# Mutations in a nanobody against a Kineococcus S4 domain protein

The site on the RNA-binding S4 domain-containing protein from Kineococcus poses a problem of mixed chemistry. Glutamate and aspartate side chains, which are costly to strip of water, lie among glycines and small nonpolar residues, and a binder has to accommodate both kinds of surface.

Target sequence: MEPEVEPEVVEVTGVVRLGQFLKLAGAVETGGQAREALLAGDVTVNEEVEERRGRQLSDGDLVELGGGAWTVHVMG

Starting nanobody (VHH, 116 residues): QVQLVESGGGLVQPGGRLRLSCAASGFTFRLYNMQWYRQSPGTERELVAAINLSGKRTDYGDSVKGRFTISRDNAKTTVYLEMNSLKPEDTATYYCSALKRRLQYWGRGTQVTVSS

Predicted structure:
């Protein structure tokens, strides 16, 4: 039994915040959906619940929501 | 080894109450959405209640809304189902389930019978 599938790598440039990242990654369609998911405690960053949509993400961060998982790759 | 062990089922009169517990082990409980399902003979398994990681979001099946309450205690790795105003139609085997992305685990179920 395989407990997990590998996260999708999402490439970003510069500073990206969690709310923007969720839209960029396709985890949600709108900023409102991102806000609702975060406030409900449905999102984790590095396996800790994160409720702030303004959380700045670093290279290598693991973001999870629902059935999806994404790794942040910050490009030069 | 993953385990989900339901308890608290039994025989109760209509209008009564029961509290189901589901003790979890073998996985990181705080990272899983938790659910209760039920199934009676001749029917498909149906969602009764669900609760997200933090406990802030809950959802209920239409037939139990207002009568049942799901909750979780991450420190005790346990999910609960408080069942009030029980009806004969609530008679079923109740199953605990844990869901994270593509992974879903199931308990073996506990019987709830509502009868005079």
């Amino acid at each position: 039994m395989e407990p997990e599938v590998e996260p999708e790598v999402v490439e970003v440039t510069g500073v990206v915040r969690l709310g923007q990242f969720l839209k960029l990654a396709g985890a949600v369609e709108t900023g409102g959906q991102a806000r609702e998911a975060l406030l409900a405690g449905d999102v984790t960053v590095n396996e800790e619940v994160e409720e702030r949509r303004g959380r700045q993400l670093s290279d290598g961060d693991l973001v999870e929501l629902g059935g999806g998982a994404w790794t942040v790759h910050v490009m030069g | 080894q993953v385990q989900l062990v339901e308890s608290g089922g039994g025989l109760v009169q209509p209008g009564g109450r029961l509290r189901l517990s589901c003790a979890a082990s073998g996985f990181t409980f705080r990272l899983y959405n938790m659910q209760w399902y039920r199934q009676s003979p001749g029917t498909e398994r149906e969602l009764v209640a669900a609760i997200n990681l933090s406990g802030k979001r809950t959802d209920y099946g239409d037939s139990v809304k207002g009568r049942f309450t799901i909750s979780r205690d991450n420190a005790k790795t346990t999910v609960y189902l408080e069942m009030n105003s029980l009806k004969p139609e609530d008679t079923a085997t109740y199953y605990c389930s844990a869901l994270k992305r593509r992974l879903q685990y199931w308990g073996r179920g506990t019987q709830v019978t509502v009868s005079s």

All structures, and whether each change helps or harms binding, are computed predictions that no experiment has checked. Residues are numbered sequentially along each chain, not by an antibody scheme. Each variant mutates the template, meaning the best nanobody so far, and its mutations are carried forward only if it ranks better.

Variant 1. Arg57Lys in CDR2 with Arg101Leu in CDR3 ranks worse than the starting template. Binder Arg57 originally forms a salt bridge with target Asp42, while binder Arg101 pairs with target Glu4 and Glu64 and lies along Gly67 to Ala69. Lysine keeps the charge with less reach, and leucine removes it. The variant has no reliable modelled pose, and neither mutation can be singled out.

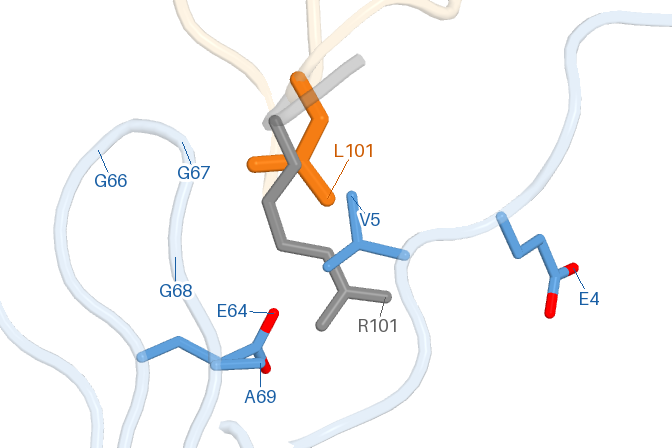
Arg101Leu near target Glu4, Glu64 and Gly67 to Ala69, with the old side chain in gray, the new one in orange and target residues in blue. In every panel, a dashed line is a polar contact in that particular model; the text counts only contacts that most of the models share.

Variant 2. Lys56Tyr in CDR2 is predicted to destabilize the complex. The lysine rests against the target's helical Ala40 and pairs with its Glu51, whereas the tyrosine variant cannot be placed with confidence. A bulky, neutral ring is probably a poor substitute for a flexible cation beside this carboxylate.

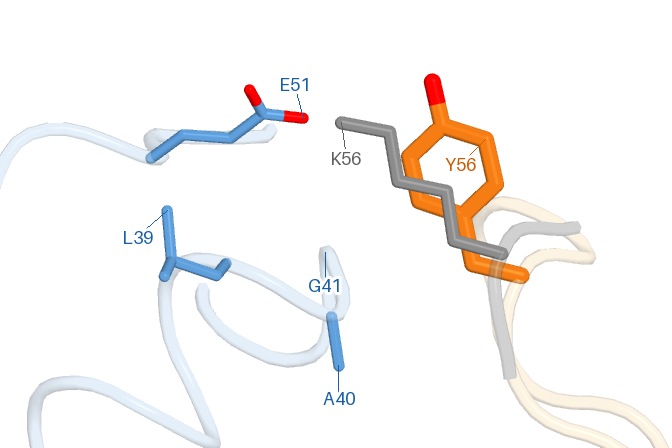
Lys56Tyr beside target Leu39, Ala40, Gly41 and Glu51.

Variant 3. Combining Arg30Ala in CDR1 with Arg57Ile gives a design that ranks worse. In the template, binder Arg30 hydrogen-bonds to the backbone of target Glu47 and forms a salt bridge with target Glu48. Neither new side chain can pair with an acid, which may explain the result, although the new geometry is uncertain.

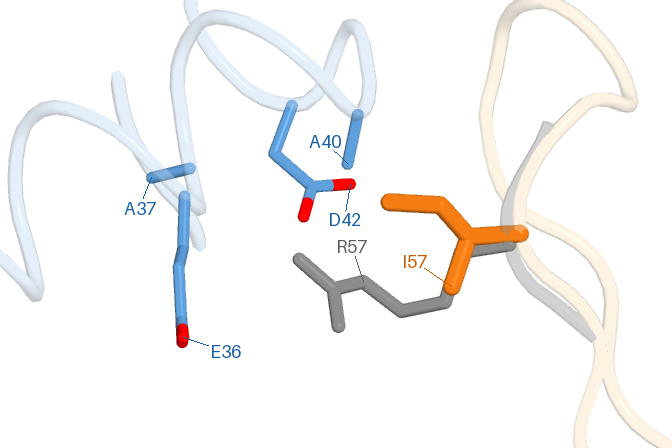
Arg57Ile, overlaid on the template's pose, near target Glu36, Ala37, Ala40 and Asp42.

Variant 4. Arg57Gly on its own ranks worse. Glycine has no side chain to meet target Ala40 or Asp42, and no dependable pose emerges. This single mutation suggests that the arginine itself contributes, plausibly through its salt bridge, though added backbone flexibility could also matter.

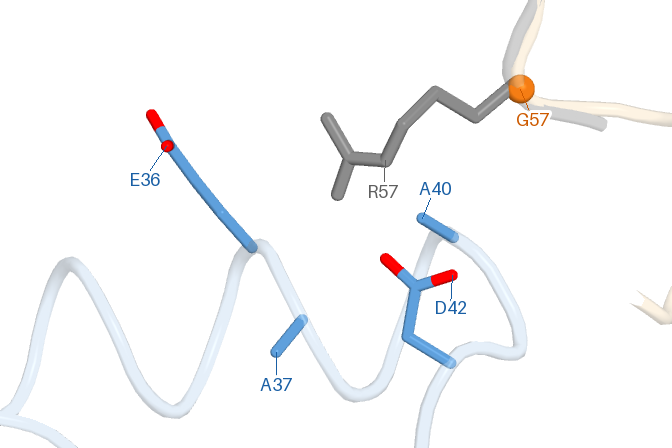
Arg57Gly, superimposed on the template's pose, facing target Ala40 and Asp42.

Variant 5. Together, Asn52His and Leu53Gly in CDR2 are predicted to destabilize the complex. Binder Asn52 hydrogen-bonds to target Asp42 and the backbone of target Ala40, while binder Leu53 only grazes target Gly41, Asp42 and Thr44. The new contacts are unresolved, but a histidine ring may be unable to reproduce the compact amide's bonding geometry.

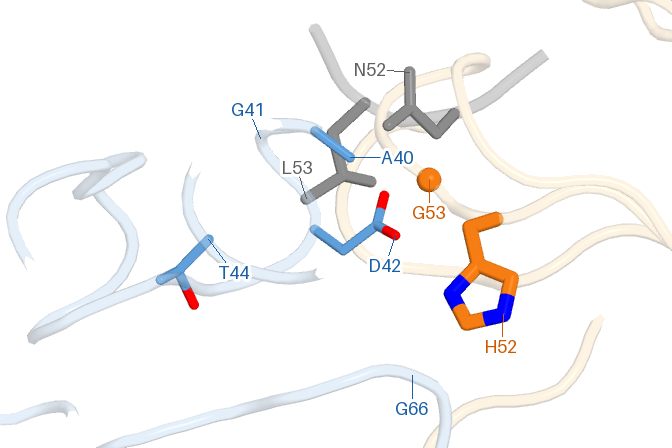
Asn52His and Leu53Gly beside target Ala40, Gly41, Asp42 and Thr44.

Variant 6. With Arg30Tyr and Arg57Asn, the nanobody ranks worse. Both replacements can form hydrogen bonds, but neither carries the charge that paired with target Glu48 or Asp42. Polarity alone therefore seems insufficient at one or both positions, though there is no trustworthy pose to confirm this.

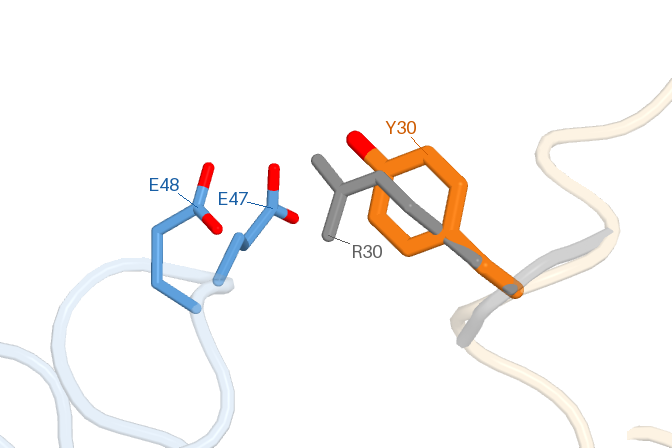
Arg30Tyr, overlaid on the template's pose, next to target Glu47 and Glu48.

Variant 7. Leu53Phe with Arg101Ile is predicted to destabilize the complex. Phenylalanine adds bulk near target Gly41 and Thr44, and isoleucine gives up the salt bridges to target Glu4 and Glu64. How this variant sits is unclear, so either mutation could be responsible. The starting design remains the template.

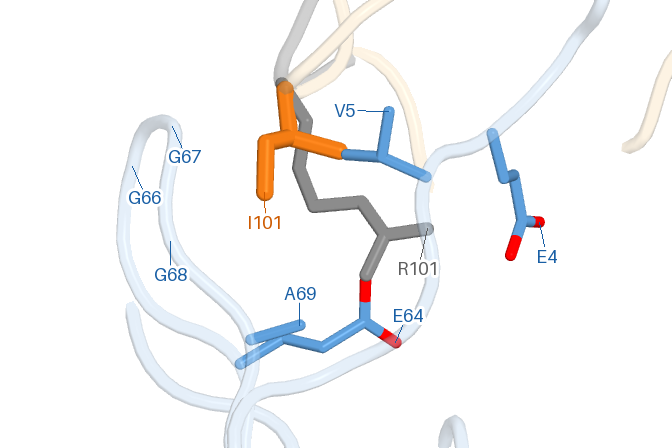
Arg101Ile, placed on the template's pose, among target Glu4, Val5, Glu64 and Gly66 to Ala69.

Variant 8. Leu53Ile in CDR2 with Leu103Val in CDR3 ranks better and becomes the template. Both leucines only brush the target. In their place, binder Ile53 packs against target Val49, and binder Val103 against target Pro3. Side chains that branch close to the backbone appear to fit these nonpolar loop residues more snugly, although their separate contributions are unknown.

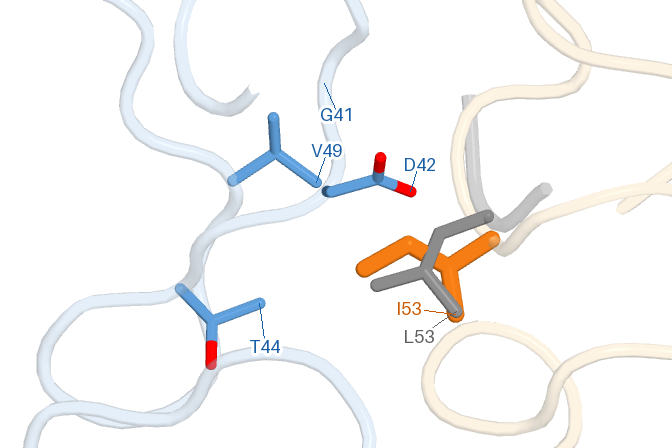
Leu53Ile with target Gly41, Asp42, Thr44 and Val49.

Variant 9. Asn52His, now paired with Gln104Phe in CDR3, ranks far worse. The template's Asn52 still bonds to target Asp42 and the Ala40 backbone, while its Gln104 hardly reaches target Met1. The variant has no well-defined pose. Disrupted hydrogen bonding would fit both this result and variant 5, but histidine is not tested alone in either.

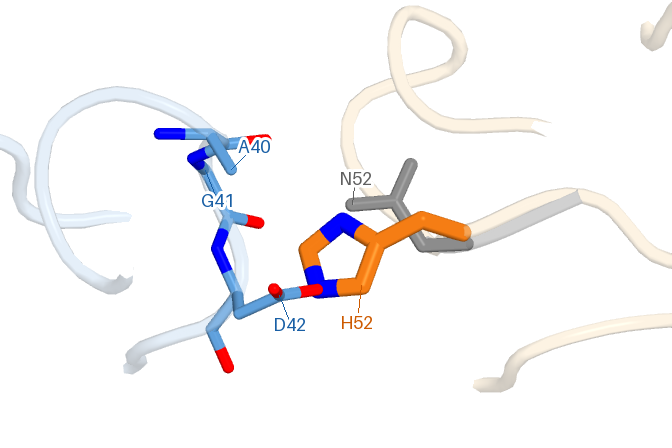
Asn52His, superimposed on the template's pose, near target Ala40, Gly41 and Asp42.

Variant 10. Ser54Val in CDR2 is predicted to destabilize the complex. The serine hydrogen-bonds to the backbone of target Ala40 and touches target Gly41. Valine loses that bond, keeps the glycine contact and reaches target Val49, while binder Val103 loses its contact with target Pro3. The added packing apparently fails to offset the lost bond, a shift caused by the branched side chain, or both.

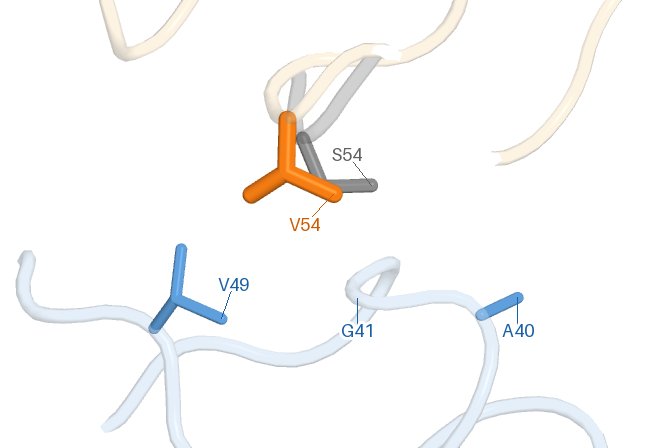
Ser54Val beside target Ala40, Gly41 and Val49.

Variant 11. Lys100Arg in CDR3 is predicted to stabilize the complex and is carried forward. The lysine forms salt bridges with target Glu4 and Glu64, whereas the arginine links target Glu47 and Glu64. Its longer reach and broad guanidinium group probably suit the spacing of these carboxylates. Nearby, binder Arg101 gains packing against target Glu64, and binder Arg102 loses its packing against target Val5.

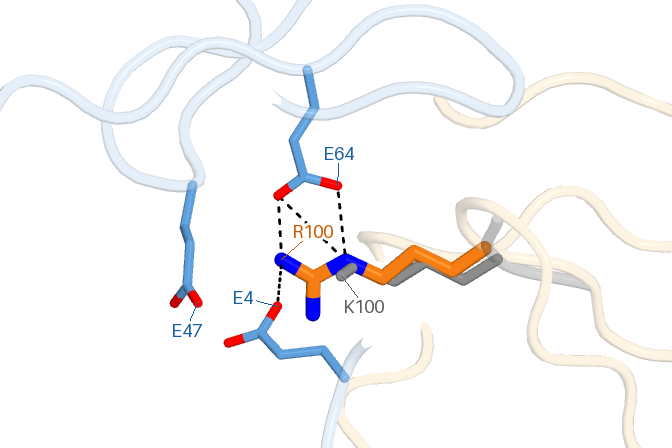
Lys100Arg among target Glu4, Glu47 and Glu64.

Variant 12. Introducing Arg100Ser and Arg101Pro makes the design rank far worse. The mutations remove the charges that pair with target Glu47 and Glu64, along with the side chain resting on target Ala69. Proline may also distort CDR3. With no credible pose for the variant, the effects of charge and loop shape cannot be separated.

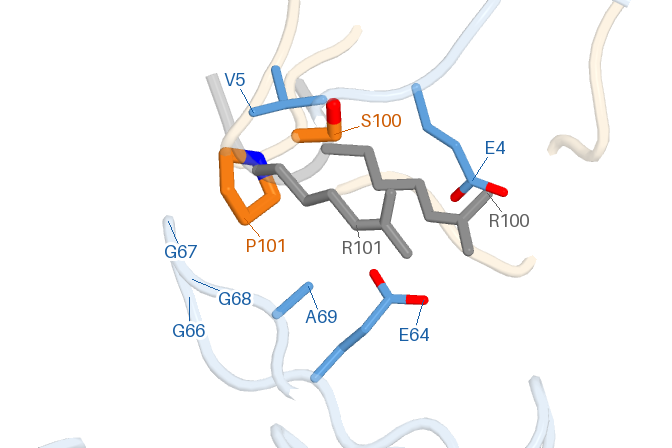
Arg100Ser and Arg101Pro, overlaid on the template's pose, near target Glu4, Val5, Glu64 and Ala69.

Variant 13. Leu31Ile in CDR1 ranks far worse than the template. Both isomers lie against target Glu47, so the contacts do not explain the large penalty. Even a mutation that preserves size and hydrophobicity can be costly.

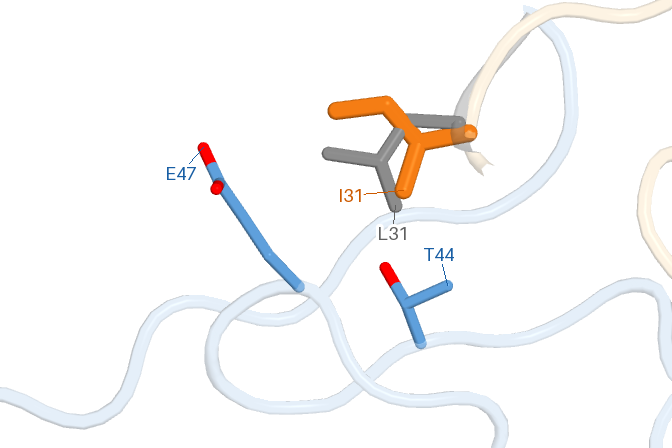
Leu31Ile next to target Thr44 and Glu47.

Variant 14. Ser54Ala with Arg101Val ranks better, and both mutations enter the template. Alanine gives up the hydrogen bond to target Ala40 but stays against target Gly41. Valine replaces the arginine's salt bridge to target Glu64 and contact with Ala69 with packing across target Val5, Glu64, Gly67 and Gly68. Elsewhere, binder Lys56 gains a hydrogen bond to the backbone of target Leu39, and binder Arg100 meets target Val5. The smaller side chains may let the loops settle closer, but the credit belongs to the pair.

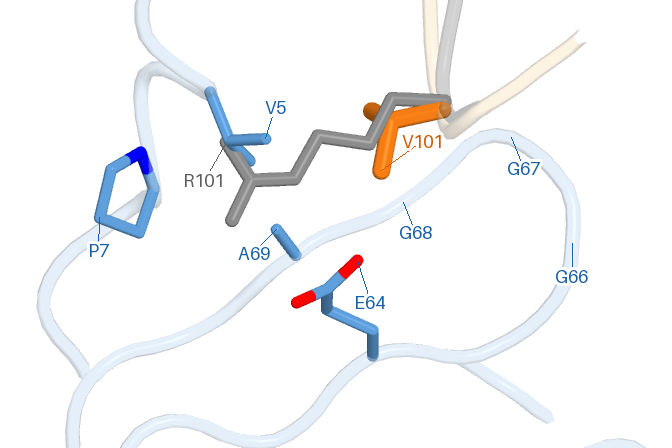
Arg101Val with target Val5, Pro7, Glu64 and Gly66 to Ala69.

Variant 15. Tyr32Lys in CDR1 with Val101Leu is predicted to destabilize the complex greatly. The tyrosine both hydrogen-bonds to and packs against target Glu2, whereas lysine offers only a salt bridge. Leucine trades contact with target Glu64 for Ala69, and binder Arg100 loses its packing against target Val5. The new charge pair seems unable to compensate for the missing ring, the altered CDR3 fit, or both.

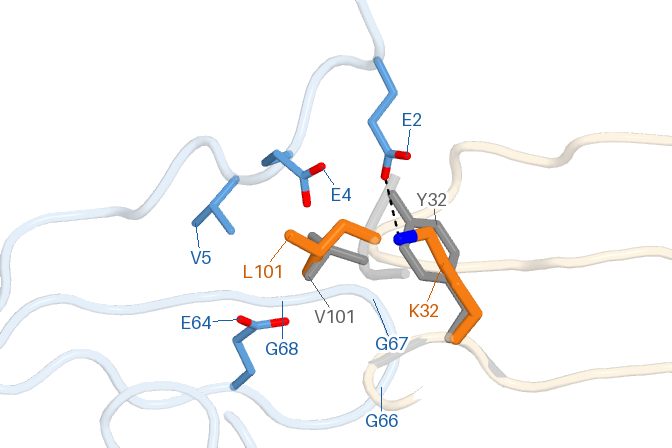
Tyr32Lys and Val101Leu near target Glu2, Val5, Glu64, Gly67 and Gly68.

Variant 16. A design carrying Tyr32Leu and Arg57Leu ranks far worse. Leucine can supply neither the hydrogen bond to target Glu2 nor the salt bridge to target Asp42, and the variant's placement is uncertain. Leaving these carboxylates without polar partners is a likely cause.

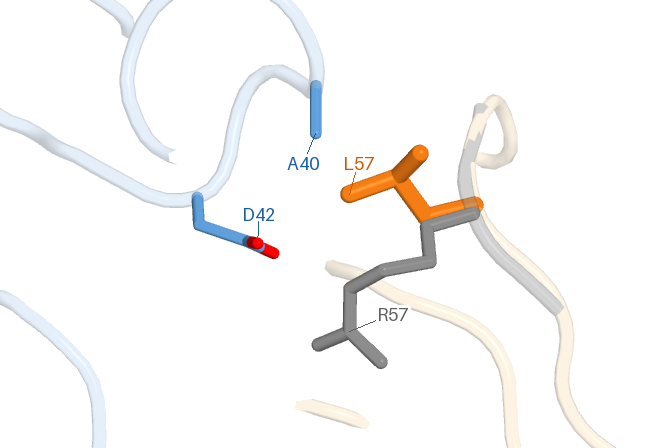
Arg57Leu, placed on the template's pose, beside target Ala40 and Asp42.

The best design overall is variant 14, which carries Leu53Ile, Ser54Ala, Lys100Arg, Arg101Val and Leu103Val. It ranks far better than the start, and its interface is predicted with confidence.

Final sequence: QVQLVESGGGLVQPGGRLRLSCAASGFTFRLYNMQWYRQSPGTERELVAAINIAGKRTDYGDSVKGRFTISRDNAKTTVYLEMNSLKPEDTATYYCSALRVRVQYWGRGTQVTVSS

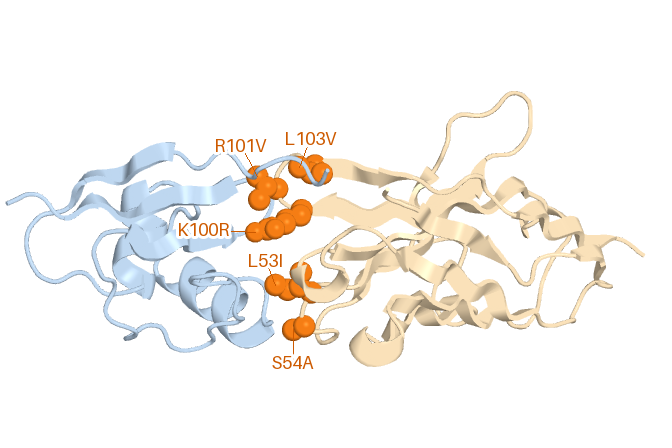
The final complex, with the target in pale blue, the binder in pale orange and side chains that differ from the start as orange spheres.

Against this target, the predictions favor well-placed positive charges: binder Arg100 between target Glu47 and Glu64, binder Arg57 at target Asp42, and binder Lys56 at target Glu51. Single mutations support each of these, as well as leucine at binder position 31. The best design also keeps the hydrogen-bonding side chains of its Arg30, Tyr32 and Asn52, though the evidence for them comes only from paired mutations.

Around these polar contacts, the predictions favor compact nonpolar residues, again tested in pairs: binder Ile53 on target Val49, binder Ala54 on target Gly41, binder Val101 against the target's glycine-rich loop, and binder Val103 on target Pro3. They disfavor removing the charge at binder positions 56 or 57, isoleucine at 31, valine at 54 and, less certainly, histidine at 52 or leucine, isoleucine or proline at 101. Even on so acidic a surface, a salt bridge is not always preferred to close packing.